Student: One target loop carries an arginine that the nanobody meets with aromatic, aliphatic and acidic side chains. The target is the tRNA-binding domain of the Dehalococcoides mccartyi phenylalanine--tRNA ligase beta subunit.

Target: KDKWPNVYVGQIMEVNRHPNADRLVLVKVDWGQGQETVVTGAPNCKAGDKVVFARTGAVLIDGHNGKEMVLKPAVLRGVESCGMVCSERELGLSDEHEGILILPADAPVGMLAS

Starting nanobody: QVQLVESGGGLVQAGGSLRLSCAASGSTSSIGGMGWYRQAPGKQRELVAVIDDDGSTYYADSVEGRSTISSDNAKNTVYLQLSSLKPEDTAVYYCNAEFFLGSTYNAAASYWGQGTQVTVSS

Predicted structure:
């Protein structure tokens, strides 16, 4: 409920190549109350997967210093990213960050993550 | 957080050259890439060039072959060298920093400088 405000169970709807960067993808996420496109370099984004989606305003862990940071809109190589598909590291769950955290297939889209 | 200060703009004749600088301060260890965007009057802000922390570069088609982005990591500074300038290069040039949390590629914020005016006269 209030452990991670602004962090939701989402579902990846599309994964498209970034027009300006070979290592980045555009990921469309349905978060239950709408859809957002995020830009990520994570290697494991696949349409249909349930993920942890942080909206702008979410408080996440900066893995470089262990401190909290508020997620803001970002522009990556000319494309706006409004949100984040989180790894365990950004959620403070572990040091795992090789890819985003994939939730069980029955995770309910739109529920606050906890 | 991150503060960005641009310098090097000004008035230059067509065919001339200019070097823009952008110095970053603050939480610079979390910056994964820095770059330059520009906005001409009445137009949308457009990407010019980006350099990532591994040295990889990207250039927009409009400036490819006429620009070089480089970095001095010891000074947390990036440079954009523009040459063969044209009147259509006239714009406010903005430095941008991509701020990342624990993953290399999940950006948490963008930071922008105040902009530096480049004016190319014919």
């Amino acid at each position: 409920k209030d452990k991670w405000p602004n962090v939701y169970v989402g579902q990846i709807m599309e994964v498209n190549r970034h027009p300006n960067a070979d290592r980045l993808v555009l990921v469309k996420v349905d978060w239950g109350q709408g859809q957002e496109t995020v830009v990520t370099g994570a290697p494991n984004c696949k349409a249909g997967d349930k993920v942890v989606f942080a909206r702008t305003g979410a408080v996440l862990i900066d893995g470089h210093n262990g401190k909290e940071m508020v997620l803001k809109p970002a522009v990556l190589r000319g494309v706006e990213s409004c949100g984040m598909v989180c790894s365990e590291r950004e959620l403070g769950l572990s040091d795992e960050h090789e890819g985003i955290l994939i939730l069980p297939a029955d995770a309910p889209v739109g529920m606050l993550a906890s | 957080q991150v503060q960005l200060v641009e310098s090097g703009g000004g008035l230059v004749q067509a065919g001339g050259s200019l070097r823009l600088s952008c110095a970053a301060s603050g939480s610079t260890s979390s910056i994964g890439g820095m770059g330059w965007y520009r906005q001409a009057p009445g137009k949308q802000r457009e990407l010019v060039a980006v350099i990532d922390d591994d040295g990889s570069t990207y250039y927009a088609d409009s400036v490819e072959g006429r620009s070089t982005i480089s970095s001095d990591n010891a000074k947390n500074t990036v440079y954009l060298q523009l040459s063969s300038l044209k009147p259509e290069d006239t714009a406010v040039y903005y430095c941008n920093a991509e701020f990342f949390l624990g993953s290399t590629y999940n950006a948490a914020a963008s930071y922008w400088g105040q902009g530096t005016q480049v004016t190319v006269s014919s």

Tutor: That is R77, numbering each chain sequentially rather than by an antibody scheme. All structures and outcomes here are computed, not measured.

Student: What does L101F/A107P do to the nanobody?

Tutor: It scores below the start, which stays the lead. In CDR3, L101 nestles against target L60, D62, M69, M84 and E90, whereas phenylalanine only grazes H64, perhaps fitting poorly. Proline keeps alanine's contact with target L76.

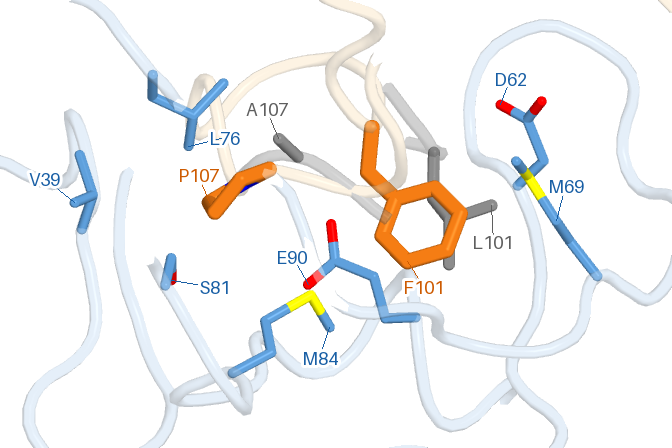
L101F/A107P near target M69, L76 and M84, with old side chains gray, new ones orange and target residues blue. Dashes in these pictures mark polar contacts in a single prediction; the text goes by what most predictions agree on, which may be fewer bonds.

Student: And S56N/F99Y?

Tutor: The modelled interface improves, making this the current lead. Tyrosine keeps phenylalanine's contact with target M69 and adds a hydrogen bond to D62, plausibly through its hydroxyl. CDR2 position 56 has no steady contact either way.

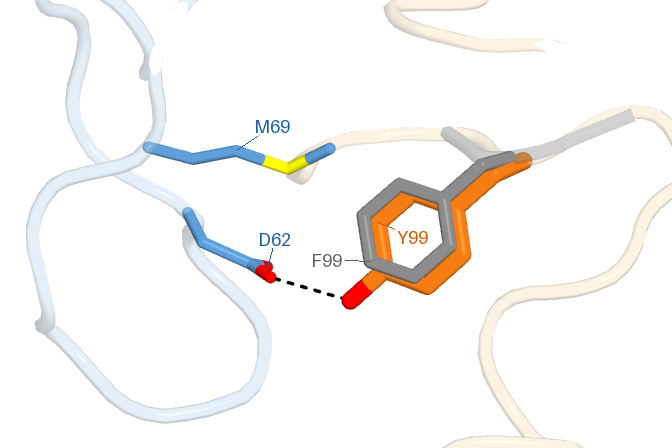
F99Y with target D62 and M69.

Student: What about V50Q/A108G?

Tutor: It scores above the current lead and replaces it. Glutamine in CDR2 lies against target R77 as valine does, but adds a hydrogen bond, and the nanobody's N56 now bonds there too. Glycine gives up touching target M69 but keeps the backbone bond to K72. Either replacement could be responsible.

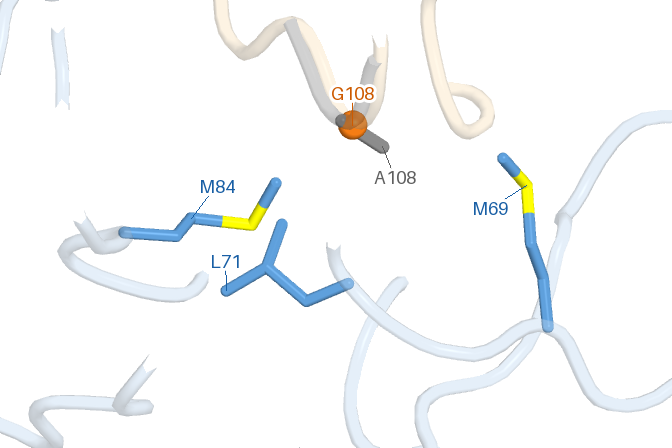
A108G near target M69, L71 and M84.

Student: L101Y/Y105I?

Tutor: The modelled interface deteriorates sharply, leaving no reliable pose. The pair alters both the leucine's snug site and a CDR3 tyrosine lying along target G41, A42 and H97 to G99.

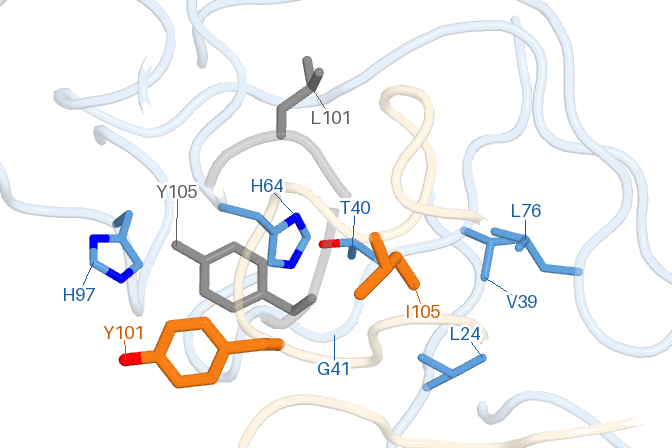
L101Y/Y105I near target L24, G41, H64 and H97.

Student: How does Q50E/Y105Q fare?

Tutor: Far below the current lead, and it cannot be placed confidently. Glutamate might seem suited to target R77, but the ring at 105 disappears simultaneously, so the cause is unresolved.

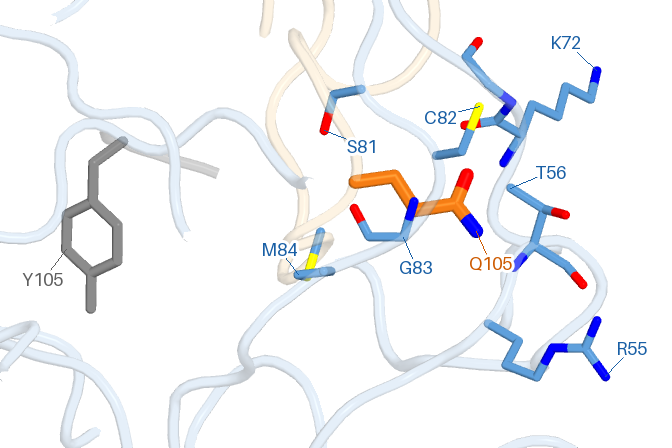
Y105Q laid onto the earlier design's pose, near target K72, P73 and M84.

Student: And Q50V/A109V?

Tutor: It is predicted to be very harmful. Valine at 50 cannot hydrogen-bond to target R77, and nanobody N56 loses its bonds there too. Position 109 shifts from target K72 to M69, which may also contribute.

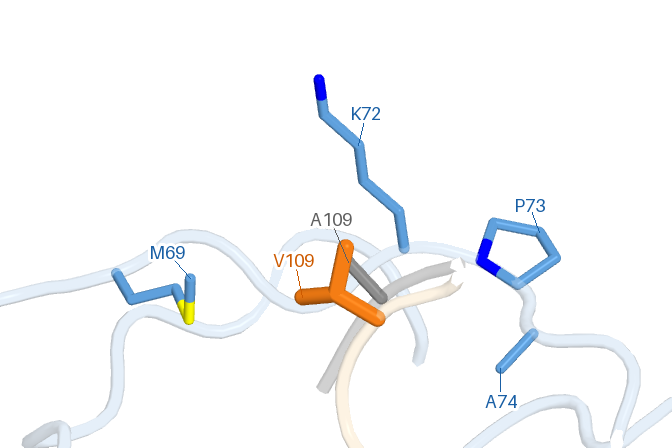
A109V with target M69, K72 and A74.

Student: What comes of Y58W/N106D?

Tutor: A steep deterioration, with no dependable pose. In the current lead, Y58 rests on target N20 and R77, while N106 hydrogen-bonds to target T40, E90 and the V85 backbone. Aspartate would lose the amide donor and might repel E90.

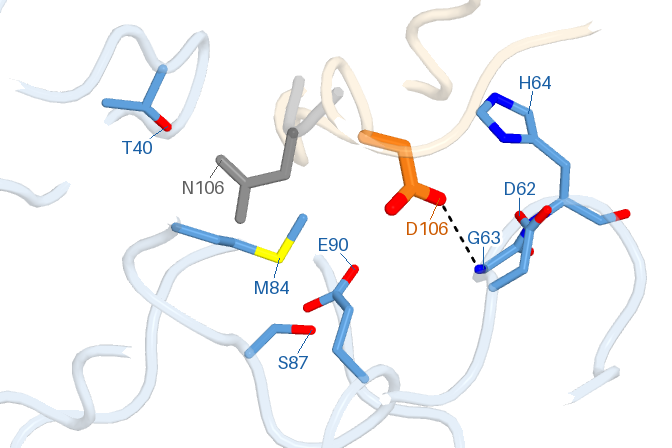
N106D near target T40, M84 and E90.

Student: Q50N/Y105W?

Tutor: This is predicted to be harmless, scoring about level, so the current lead stays. Asparagine keeps the hydrogen bond to target R77, and tryptophan still covers target G41, A42 and G99. Another amide and another aromatic apparently serve.

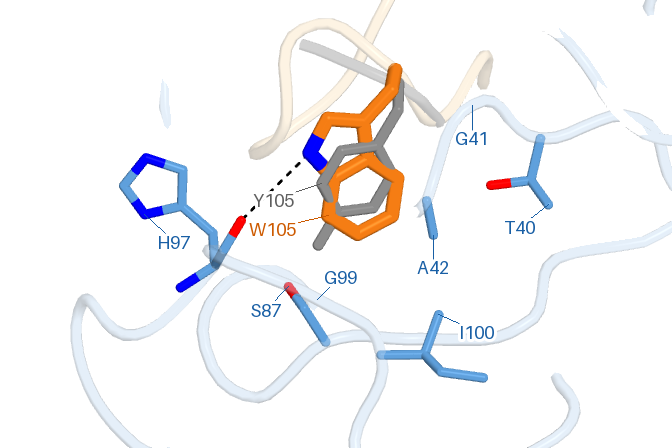
Y105W with target G41, A42, H97 and I100.

Student: What about Y58S/G108W?

Tutor: It scores far below the current lead. Serine hardly reaches target N20 and loses tyrosine's contact with R77. Tryptophan adds contacts with target L60, M69, L71 and M84, yet the nanobody's Q50 loses its bond to R77. Extra packing does not guarantee improvement.

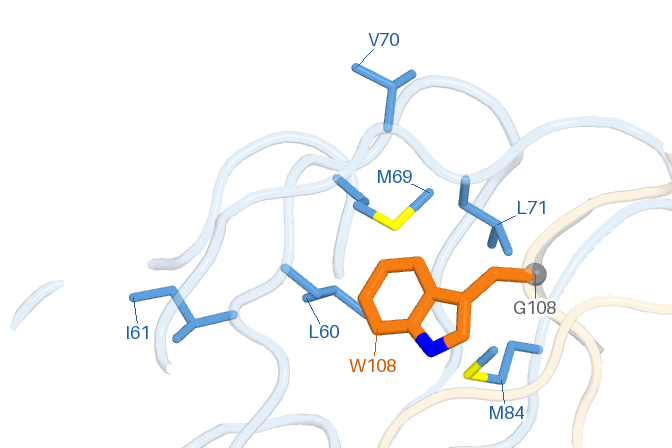
G108W with target L60, M69, L71 and M84.

Student: And G102T/T104I?

Tutor: The pair is predicted to be helpful and becomes the current lead. Glycine offers only a backbone bond to target R89; threonine lies against R89, E90 and H97 and hydrogen-bonds to E90. Position 104, previously without steady contact, now rests on target A42, E98 and G99, with backbone bonds to G41 and A42. The credit cannot be divided.

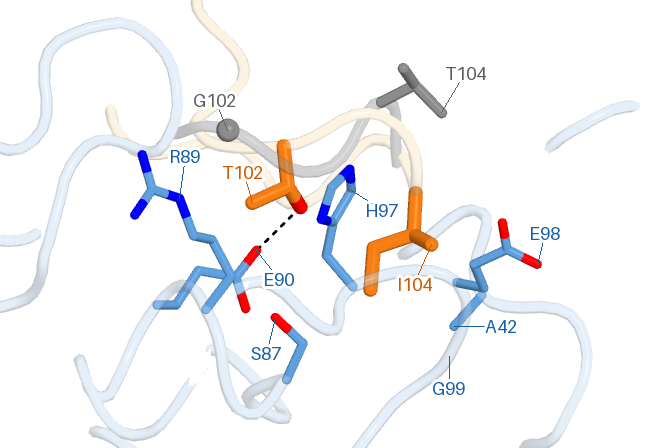
G102T/T104I with target A42, R89, E90 and H97.

Student: How about E98V/T102V?

Tutor: The modelled interface deteriorates greatly. Both valines keep their packing, but nanobody position 98 loses its hydrogen bond to the target's R77 backbone, and 102 its bond to E90. Shape without polar groups seems insufficient.

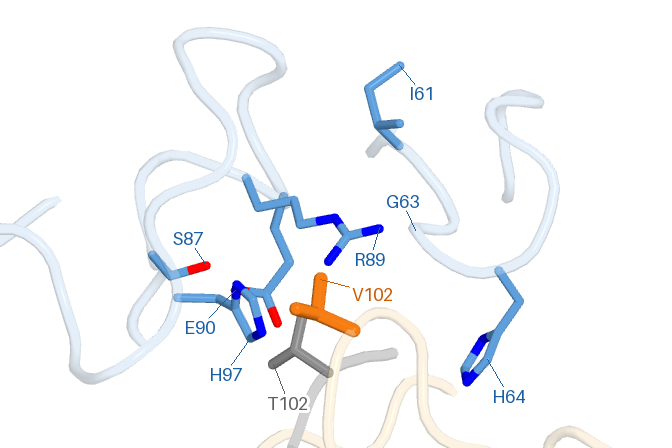
T102V with target R89, E90 and H97.

Student: T57S/G108R?

Tutor: It falls far below the current lead, without a trustworthy pose. T57 only brushes target R77, so I suspect arginine crowds the place where G108 bonds to target K72's backbone.

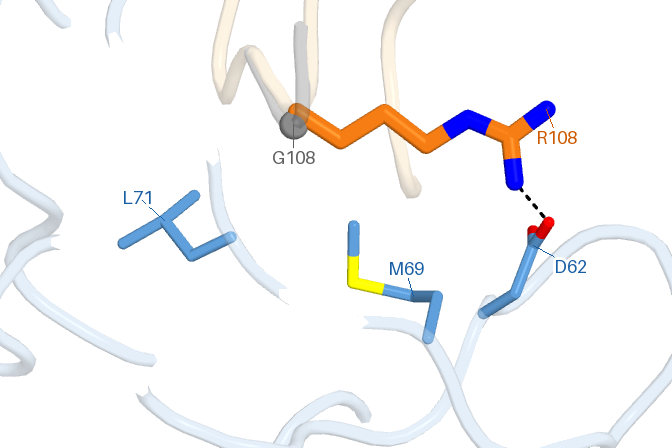
G108R near target D62, M69 and L71.

Student: What does S29N/N106R do?

Tutor: It is predicted to be severely harmful, and the placement becomes uncertain. S29 in CDR1 scarcely meets target H64. More likely, arginine is too long for asparagine's bonding network around target T40 and E90.

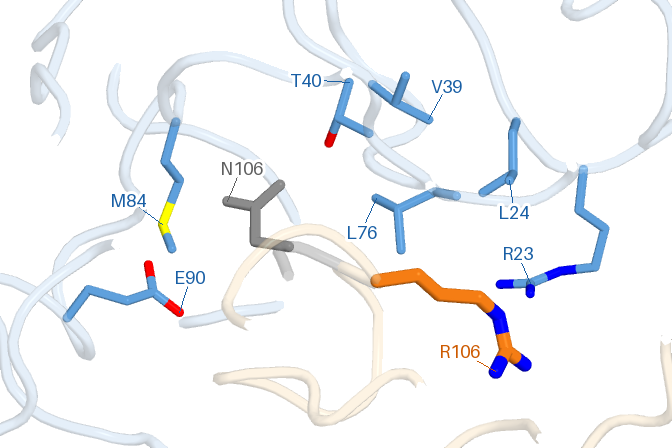
N106R near target T40, M84 and E90.

Student: And D52N/I104L?

Tutor: It scores far lower, with no credible pose. Asparagine lacks the charge behind D52's salt bridges to target R23 and R77, while leucine changes the branching against target A42. Either could matter.

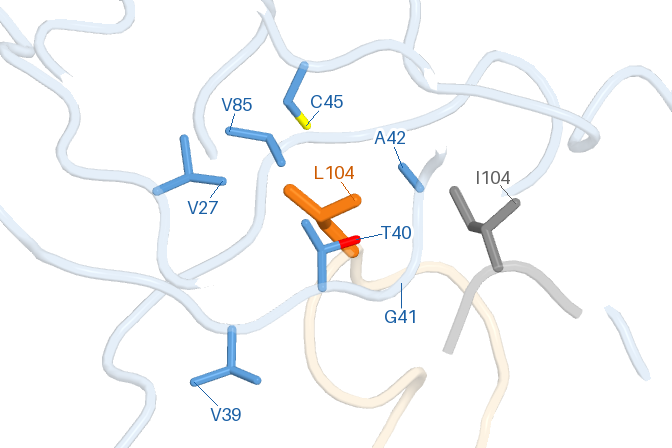
I104L laid onto the earlier design's pose, near target T40, G41 and A42.

Student: E98M/S110V?

Tutor: The modelled interface deteriorates badly, and no pose is convincing. Nanobody E98 and S110 hydrogen-bond to the target backbone at R77 and V75 respectively, a job these nonpolar side chains are ill suited to.

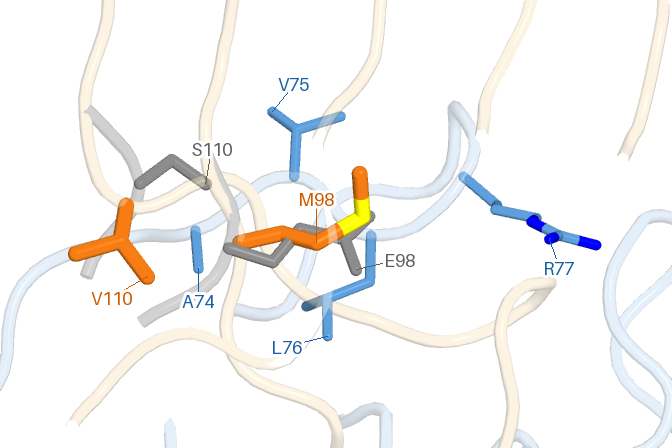
E98M/S110V laid onto the earlier design's pose, beside target A74 to R77.

Student: What about Y105S/G108E?

Tutor: It ends up far below the current lead, with no firm placement. Y105 now lies against target R23, L24 and G41, a span serine probably cannot cover. Glutamate adds bulk and charge where glycine meets target K72.

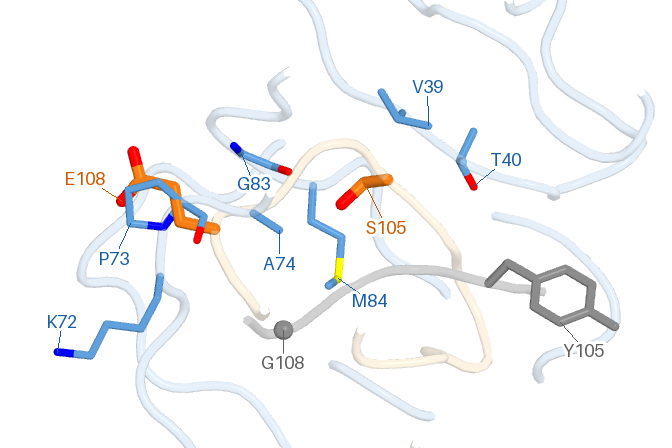
Y105S/G108E laid onto the earlier design's pose, near target T40, K72 and M84.

Student: And S30G/N56S?

Tutor: The predicted effect is neutral, and the current lead stays. Glycine loses serine's hydrogen bond to target H64, while serine at 56 keeps asparagine's bonds to R77.

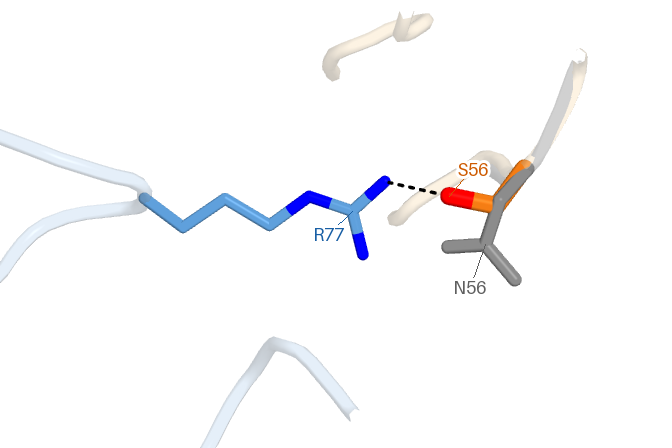
N56S with target R77.

Student: How does G32S/S110G fare?

Tutor: It is predicted to be strongly harmful, leaving the pose unresolved. G32's backbone bonds to target R23, and a side chain might disturb that. Glycine at 110 removes the hydroxyl available to target V75's backbone.

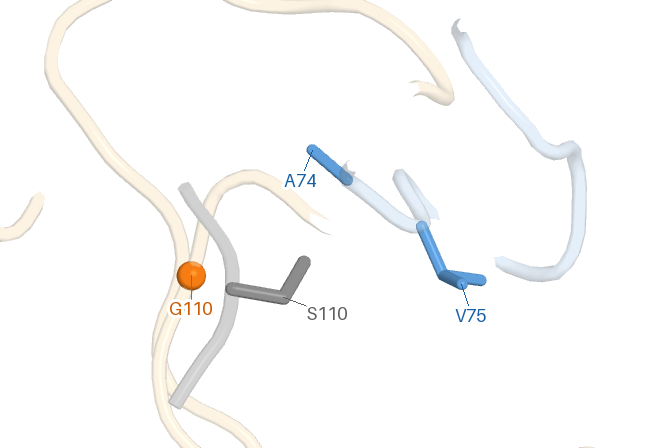
S110G laid onto the earlier design's pose, beside target A74 and V75.

Student: Which design is best overall?

Tutor: The one carrying S56N/F99Y, V50Q/A108G and G102T/T104I, which scores far above the start with a confidently modelled interface.

Its sequence: QVQLVESGGGLVQAGGSLRLSCAASGSTSSIGGMGWYRQAPGKQRELVAQIDDDGNTYYADSVEGRSTISSDNAKNTVYLQLSSLKPEDTAVYYCNAEYFLTSIYNAGASYWGQGTQVTVSS

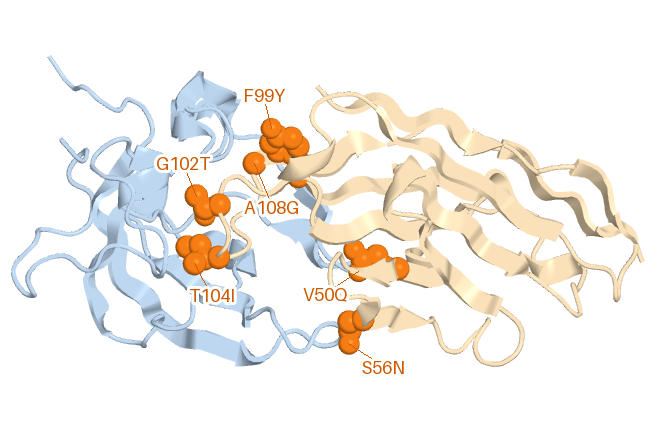
The whole final complex, target pale blue and nanobody pale orange, with side chains differing from the start as orange spheres.

Student: So what does this target want?

Tutor: Around target R77 and R23, the predictions favor a nanobody with an amide at 50, aspartate at 52, a small polar residue at 56 and tyrosine at 58. In CDR3 they favor tyrosine at 99 for target D62, leucine at 101 against L60 and M84, threonine at 102 and asparagine at 106 for E90, isoleucine at 104 against A42, and an aromatic at 105 over G41. Nanobody E98 and S110 supply polar groups to the target backbone.

The predictions disfavor rings at 101, charge at 106, bulk at 108 and removing those polar groups. Since the replacements come in pairs, each single-position preference remains an inference.